The target was a Myb-like domain-containing protein from Emiliania huxleyi: MSWSAEEDEVIVTAVRELGPRWCAVAARLPSRTDQAIRNRWNRLQQRARVQARQAHNMQAMMHSAAGLVGGIGQPGLHT

The starting antibody Fv, with its heavy chain (HC) and light chain (LC) each numbered sequentially: VH: QVQLKQSGPGLVQPSQSLSITCTVSGFSISKFLFHWVRQSPGKGLEWLGVIYTKGDTDYNTPFTSRLSINKDNSKSQVFFKMNSLQSNDTAIYYCARLYVTLYDYDDYWGQGTLVTVSA VL: DILLTQSPVILSVSPGERVSFSCRASQSIEDFLHWYQQRTNGSPRLLIKYASELASGIPSRFSGSGSGTDFTLSINSVESEDIADYYCQQEYSMPRTFGAGTKLELK

Here is the predicted structure of the unmutated complex.
């Protein structure tokens, strides 16, 4: 079953608030298992790195034409 | 201007406790994680722990029995307490808000607090 | 804990020279490797995030490369303000760990 943007935001918010305590995160997503949430969180971090790289490249390209500030806040914490 | 200002240096006797306050200005601390890192001649840079936005913590394993990190959002303060200091705990202690890709905020460090544990 | 081994311990160079700093991880850390600069009496300053992305405000003479276990920080033309200690730091697994550092000095 695919993951919704709302479910992803729940994971990101919970990890920021509580850390990687998967049992506590799963309490906020009762239809998902601890392991599924952990796996999704890992994929969200990988996706965030790709998106940050793309935003950095776009900012560097636009820097010569406009002072656009790059970076978009996205889910996923390693700490 | 964003600033993490740490309480001043300290001389600590063996087996006593260390307390450092990190006072934050320029942003609300309720939305960010805060880390503590120390730097010593013997072990270099050493990560000590993190406090999450709702107050949960994770500590580096050697410190779990003697380290406590807390915060007070209304005072914009993060607190570090470590018990049972020994001479090898002599170090510069830093509070830091580390970069998080998903929120794209800058990395900020306090000025450091030199702590000397007498022999 | 993941061990980061930096080499060499000291780099001595003349202004304008190209230098490279090595960091090797004891296991794969993918690209979760950051580089920090620390000047005398200063706090650490983030230079490179995720192995290769310049942090905000960092001059383009700095670059990073690598993935897995082997990582390189480079300065393509050293300036006098680059005299500092350089540390790699991994964020792949808790606890975060740092290398022992490489000192950059002028001849």
């Amino acid at each position: 079953m695919s993951w919704s943007a709302e479910e992803d935001e729940v994971i990101v918010t919970a990890v920021r608030e509580l850390g990687p305590r998967w049992c506590a995160v799963a309490a906020r997503l009762p239809s998902r298992t601890d392991q599924a949430i952990r796996n999704r969180w890992n994929r969200l971090q990988q996706r965030a790195r790709v998106q940050a790289r793309q935003a950095h490249n776009m900012q560097a390209m636009m820097h010569s034409a406009a002072g656009l500030v790059g970076g978009i806040g996205q889910p996923g914490l390693h700490t | 201007q964003v600033q993490l200002k740490q309480s001043g240096p300290g001389l600590v006797q063996p087996s006593q406790s260390l307390s450092i306050t990190c006072t934050v200005s320029g942003f609300s601390i309720s939305k960010f994680l805060f880390h503590w890192v120390r730097q010593s001649p013997g072990k270099g840079l050493e990560w000590l722990g993190v406090i999450y936005t709702k107050g949960d913590t994770d500590y580096n394993t050697p410190f779990t029995s003697r380290l406590s990190i807390n915060k007070d959002n209304s005072k914009s303060q993060v607190f570090f307490k470590m018990n049972s200091l020994q001479s090898n705990d002599t170090a510069i202690y830093y509070c830091a808000r580390l970069y998080v890709t998903l929120y794209d905020y800058d990395d900020y460090w306090g000025q450091g607090t030199l702590v000397t544990v007498s022999a | 804990d993941i061990l980061l081994t930096q080499s060499p311990v000291i780099l001595s160079v003349s202004p304008g020279e190209r230098v490279s700093f090595s960091c090797r991880a004891s296991q794969s850390i993918e690209d979760f490797l950051h580089w920090y600069q620390q000047r005398t009496n200063g706090s650490p300053r983030l230079l490179i995030k995720y192995a290769s992305e310049l942090a905000s405000g960092i001059p383009s003479r700095f670059s990073g490369s690598g993935s897995g276990t082997d990582f390189t920080l480079s300065i393509n033309s050293v300036e006098s303000e680059d005299i500092a200690d350089y540390y790699c730091q991994q964020e792949y697994s808790m606890p975060r760990t740092f290398g022992a550092g490489t000192k950059l000095e002028l001849k």

Nothing was tested at the bench, so every structure and every change in binding described here is a model's prediction.

## Variant 1: HC Y52R

If I had to sum up the prediction for HC Y52R, it would be "far worse." In the starting design, the first baseline, this CDR-H2 tyrosine lay against the target's Leu18, Gly19 and Pro20, where a helix runs into a loop. With arginine, the model could not place the antibody reliably. A flat ring probably suited that nonpolar surface better than a flexible, charged chain, especially with the target's Arg21 nearby.

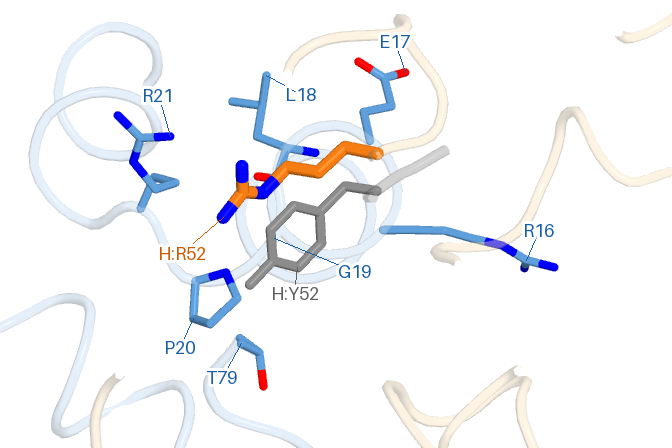
HC Y52R beside target residues Arg16 to Arg21, with the old side chain in gray, the new one in orange and the target's residues in blue. These views use one predicted model apiece and draw its polar contacts as dashes; the text counts only contacts that most of the models share.

## Variant 2: HC T57I

Given HC T57I, the model expected essentially unaltered binding. Both threonine and isoleucine at this CDR-H2 position hydrogen-bonded to the target's Arg21 through their backbone, which may explain why the side chain mattered little. The pose shifted and HC Tyr52 gained contact with the target's Glu17, but the baseline stayed.

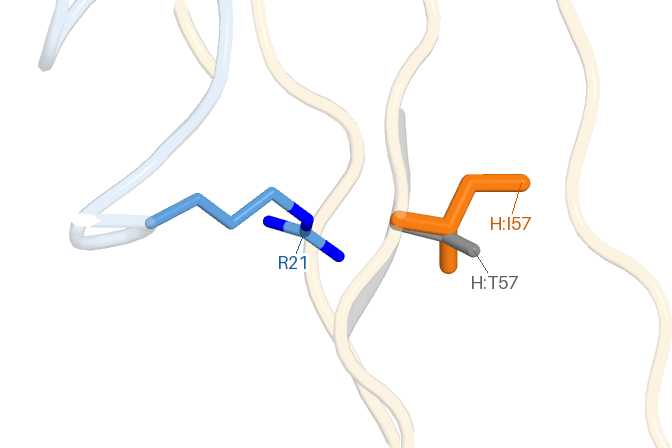
HC T57I with the target's Arg21.

## Variant 3: LC Y50W

The predicted effect of LC Y50W on binding was neutral. In CDR-L2, tryptophan rested against the target's Arg49 just as tyrosine had. Elsewhere, HC Thr101 met the target's Gln45, and HC Tyr103 formed a hydrogen bond to the backbone of the target's Val12. These additions brought no clear benefit, and the replacement was not kept.

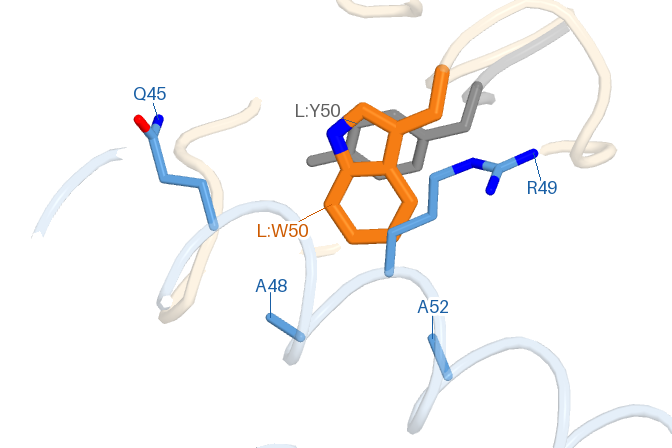
LC Y50W with the target's Gln45, Ala48, Arg49 and Ala52.

## Variant 4: HC L102Q, LC F32L and LC S52D

The variant combining HC L102Q, LC F32L and LC S52D probably bound less strongly, according to the model. In the baseline, HC Leu102 in CDR-H3 touched the target's Ala48, LC Phe32 in CDR-L1 leaned on its Arg49, and LC Ser52 in CDR-L2 hydrogen-bonded to its Arg53. The variant had no dependable binding geometry. Putting polar glutamine on a nonpolar contact could have hurt, but the replacements could not be judged separately.

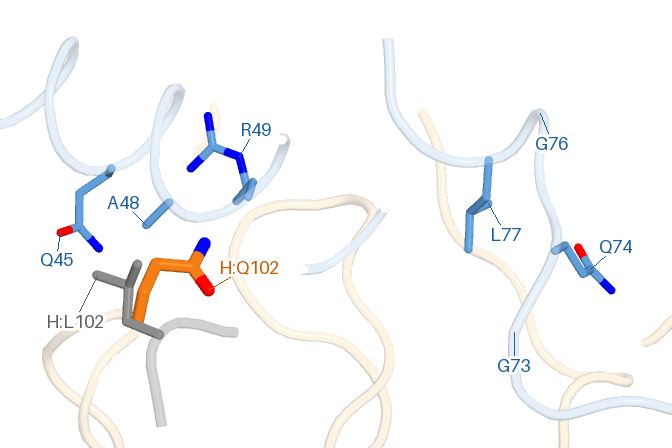
HC L102Q with target residues including Gln45, Ala48 and Arg49.

## Variant 5: HC Y103D

In a word, the forecast for HC Y103D was "worse." This CDR-H3 tyrosine had lain along the target's Arg16. Aspartate could in principle pair with that arginine, yet the modelled complex became uncertain. My inference is that the ring's reach and broad surface were worth more here than a complementary charge on a short side chain.

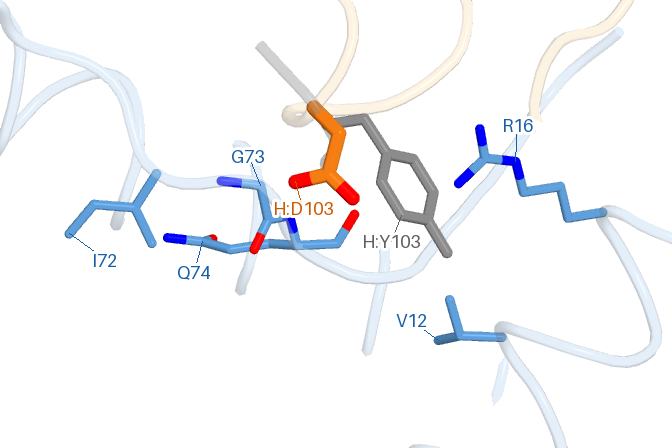
HC Y103D, laid onto the baseline's pose, with target residues including Val12 and Arg16.

## Variant 6: HC T53K, HC D56A and LC E91I

Given HC T53K, HC D56A and LC E91I together, the model expected greatly diminished binding. In CDR-H2, Thr53 had sat against the target's Arg16, their backbones hydrogen-bonded, while Asp56 touched the target's Leu18. LC Glu91 in CDR-L3 had no consistent partner on the target. No trustworthy pose emerged. Lysine beside Arg16 might have been repelled, though this variant alone could not assign blame.

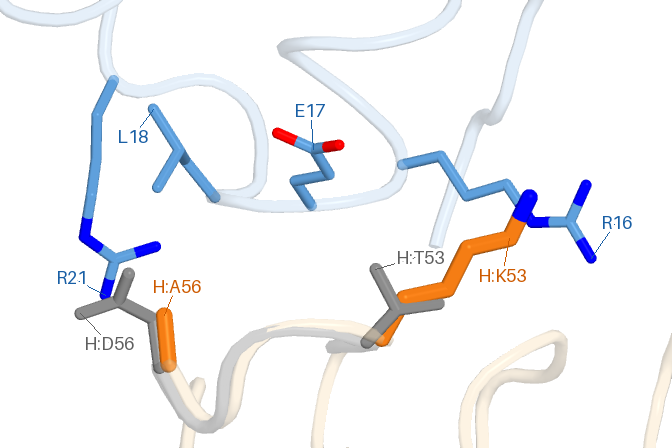
HC T53K and HC D56A, laid onto the baseline's pose, with the target's Arg16, Glu17, Leu18 and Arg21.

## Variant 7: HC D58E, HC D104E and LC M94F

The computed effect of HC D58E, HC D104E and LC M94F on binding was negative. Only HC Asp58, in CDR-H2, had engaged the target steadily, through a salt bridge to Arg21. HC Asp104 in CDR-H3 and LC Met94 in CDR-L3 had no lasting contacts with it. The variant's placement was unreliable. Glutamate's extra length may have spoiled the salt bridge, or the other replacements may have disturbed their loops.

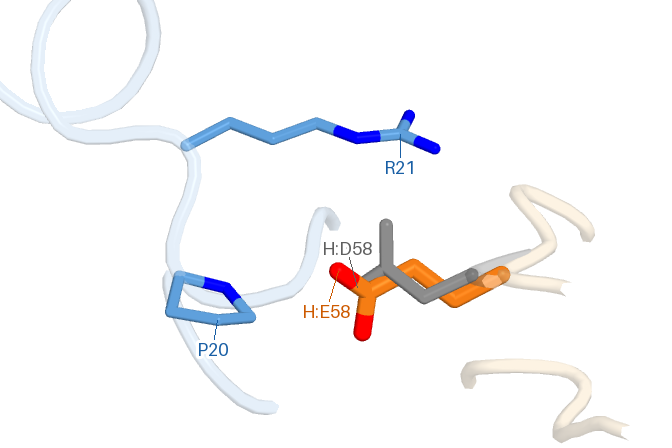
HC D58E with the target's Pro20 and Arg21.

## Variant 8: HC L33F, HC T53E and HC L102V

The variant with HC L33F, T53E and L102V was predicted to bind less strongly. HC Leu33 in CDR-H1 and HC Thr53 had both pressed against the target's Arg16, and HC Leu102 against its Ala48. The model settled on no convincing arrangement afterward. Crowding around Arg16 and valine's shorter reach were both plausible causes, and neither was isolated.

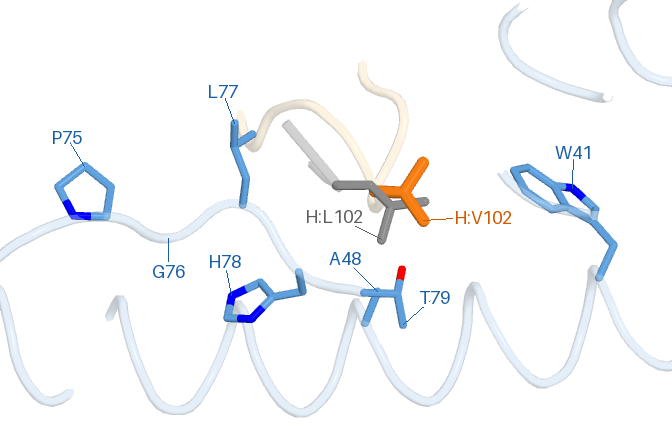
HC L102V with target residues including Trp41 and Ala48.

## Variant 9: HC K31L

My one-word summary of the prediction for HC K31L would be "neutral." Lysine at this CDR-H1 position only grazed the target's Arg16, and leucine did the same, although the pose moved. The position seemed too peripheral for its charge to matter much, and the baseline was unchanged.

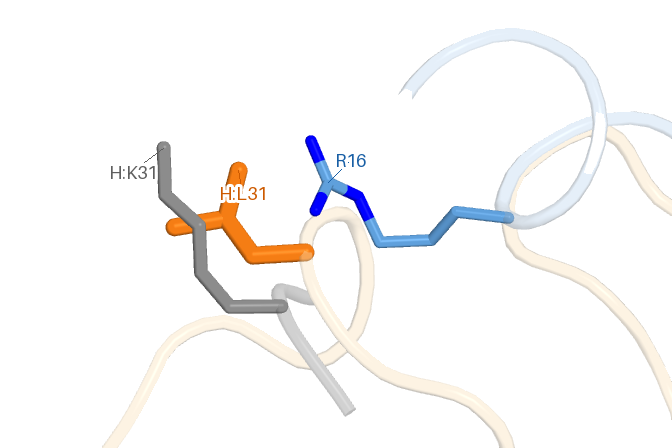
HC K31L with the target's Arg16.

## Variant 10: LC E91I

Given LC E91I on its own, the model expected diminished binding. Glu91 had made no steady contact with the target, yet with isoleucine the complex could not be modelled with confidence. The contacts did not explain this. The glutamate may have supported neighboring loops or complemented the target's positive charge from a distance, and its loss could have contributed in variant 6.

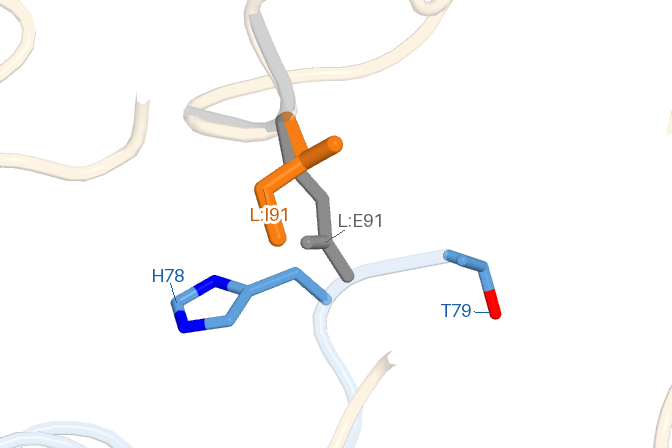
LC E91I, laid onto the baseline's pose, with the target's His78 and Thr79.

## Variant 11: HC Y52I, HC Y103P and LC L54P

The modelled effect of HC Y52I, HC Y103P and LC L54P was strongly negative. The variant removed the rings that had covered the target's Leu18 to Pro20 and its Arg16, while LC Leu54 in CDR-L2 had merely brushed the target's His56. No reliable pose remained. Losing the tyrosines fitted the results of variants 1 and 5, but proline also restricts the backbone and could have distorted either loop.

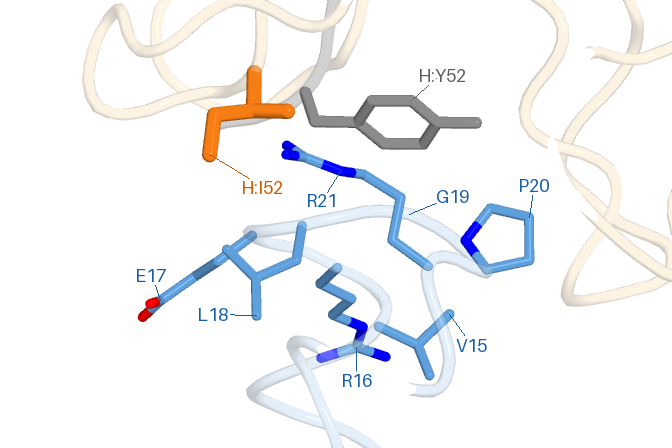
HC Y52I with target residues Val15 to Arg21.

## Variant 12: LC Y50F

The LC Y50F variant probably bound about as strongly as the baseline, by the model's estimate. Phenylalanine kept the contact with the target's Arg49 in a shifted pose. Since tyrosine, tryptophan and phenylalanine all fared alike, the hydroxyl appeared dispensable and any of these rings seemed adequate. Tyrosine stayed.

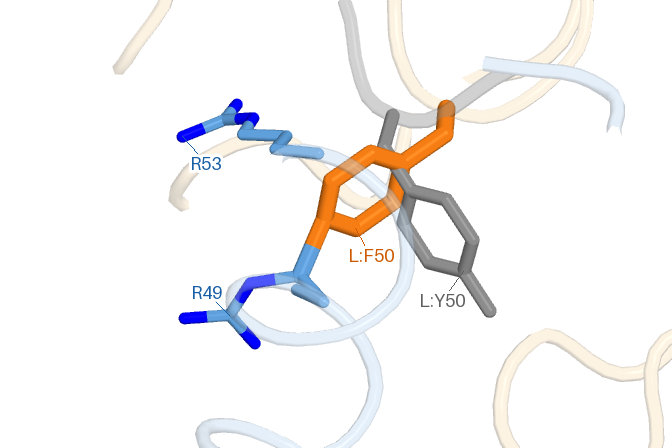
LC Y50F with the target's Arg49 and Arg53.

## Variant 13: HC D56A

If I had to sum up the prediction for HC D56A in a word, it would be "better." Alanine still touched the target's Leu18, but without holding a charge against that greasy side chain, which probably made the contact more comfortable. The pose shifted, and HC Tyr103 gained hydrogen bonds to the backbone of the target's Val12 and Arg16. This became the baseline. It also suggested that variant 6 had suffered from its other replacements.

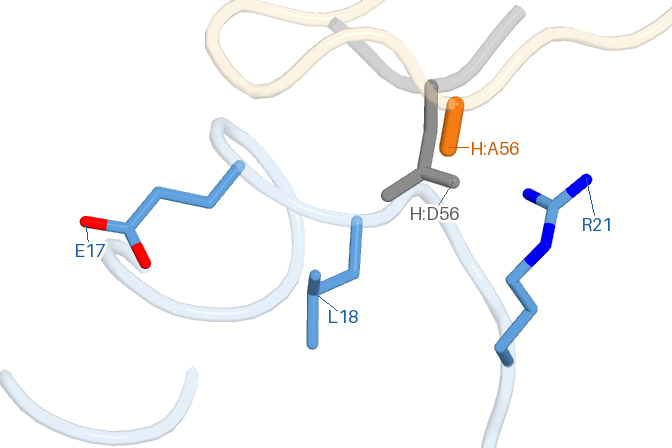
HC D56A with the target's Glu17, Leu18 and Arg21.

## Variant 14: HC Y52W

Given HC Y52W, the model expected improved binding. In the new baseline, HC Tyr52 covered the target's Arg16, Leu18, Gly19 and Pro20. Tryptophan kept these contacts and reached Val15, which HC Tyr103 now touched as well. In exchange, HC Leu33 lost the target's Arg16, HC Leu102 lost its Trp41, and HC Tyr103 gave up its hydrogen bond to the Arg16 backbone.

Considering the poor showing of arginine, and of isoleucine in a combination, this site seemed to reward a broad aromatic face. Tryptophan joined HC Ala56 in the baseline.

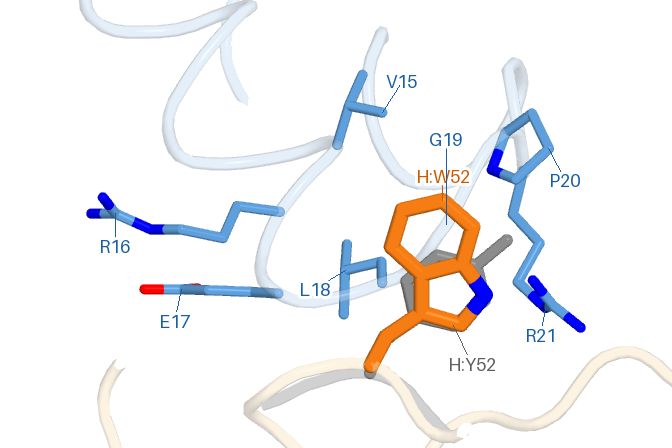
HC Y52W with target residues Val15 to Arg21.

## Variant 15: HC V100F, LC F32I and LC E53I

The predicted effect of HC V100F, LC F32I and LC E53I on binding was positive. In CDR-H3, Val100 had lacked a steady target contact, whereas phenylalanine reached the target's Trp41. LC Ile32 preserved the contact with the target's Arg49. In CDR-L2, Ile53 gave up glutamate's salt bridge to the target's Arg53, but still lay against Arg53 and His56 and added Ala52.

HC Leu102 and Tyr103 also closed in on Trp41, and Tyr103 recovered its hydrogen bond to the Arg16 backbone while leaving Val15. LC Asp31 lost its close packing with Arg49, though it kept a salt bridge. Better burial of nonpolar surface may have outweighed the losses, but no single replacement could take the credit. All were carried forward.

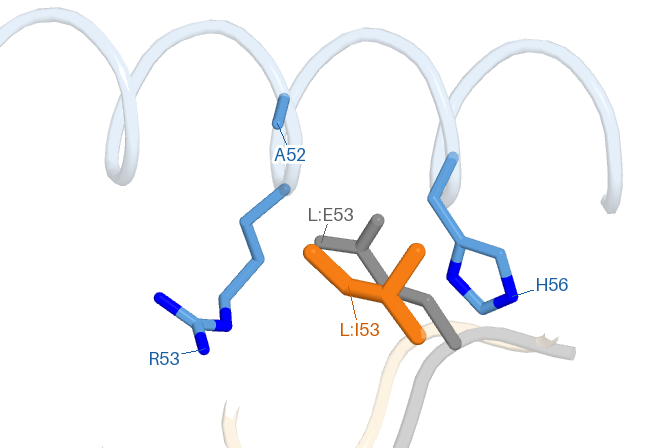
LC E53I with the target's Ala52, Arg53 and His56.

## The resulting design

The best design carried HC Y52W, D56A and V100F with LC F32I and E53I. It was predicted to bind far better than the start, with a confidently modelled interface.

Its sequence was: VH: QVQLKQSGPGLVQPSQSLSITCTVSGFSISKFLFHWVRQSPGKGLEWLGVIWTKGATDYNTPFTSRLSINKDNSKSQVFFKMNSLQSNDTAIYYCARLYFTLYDYDDYWGQGTLVTVSA VL: DILLTQSPVILSVSPGERVSFSCRASQSIEDILHWYQQRTNGSPRLLIKYASILASGIPSRFSGSGSGTDFTLSINSVESEDIADYYCQQEYSMPRTFGAGTKLELK

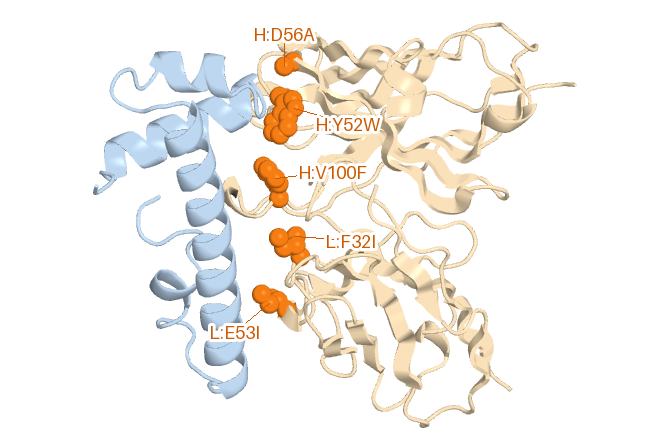
The whole final complex, with the target in pale blue, the antibody in pale orange and the side chains that differ from the start as orange spheres.

## What the predictions favor

Over the target's Val15 to Pro20, the predictions favor a large aromatic at HC 52, with tryptophan the best tried. They prefer small, uncharged alanine to aspartate at HC 56, which ended up against the target's Arg21. HC Thr53, Lys54 and Thr57 anchored this region through backbone hydrogen bonds, and HC Asp58 supplied a salt bridge to Arg21.

Around the target's Trp41, Leu44, Gln45 and Ala48, the favored design offered a largely nonpolar CDR-H3: Phe100, Thr101, Leu102 and Tyr103, whose ring and hydroxyl also served Val12 and Arg16. Along the target's Arg49 to His56, it combined acidic LC Glu30 and Asp31 and hydrogen-bonding LC Ser52 with an aromatic at LC 50 and isoleucines at LC 32 and 53.

The predictions argue against arginine at HC 52, aspartate at HC 103 and isoleucine in place of LC Glu91, despite that glutamate's lack of steady contact. The target is rich in arginine, but an acid was not always its best partner: the model favored keeping rings and nonpolar side chains on the close-fitting surfaces, with salt bridges alongside them.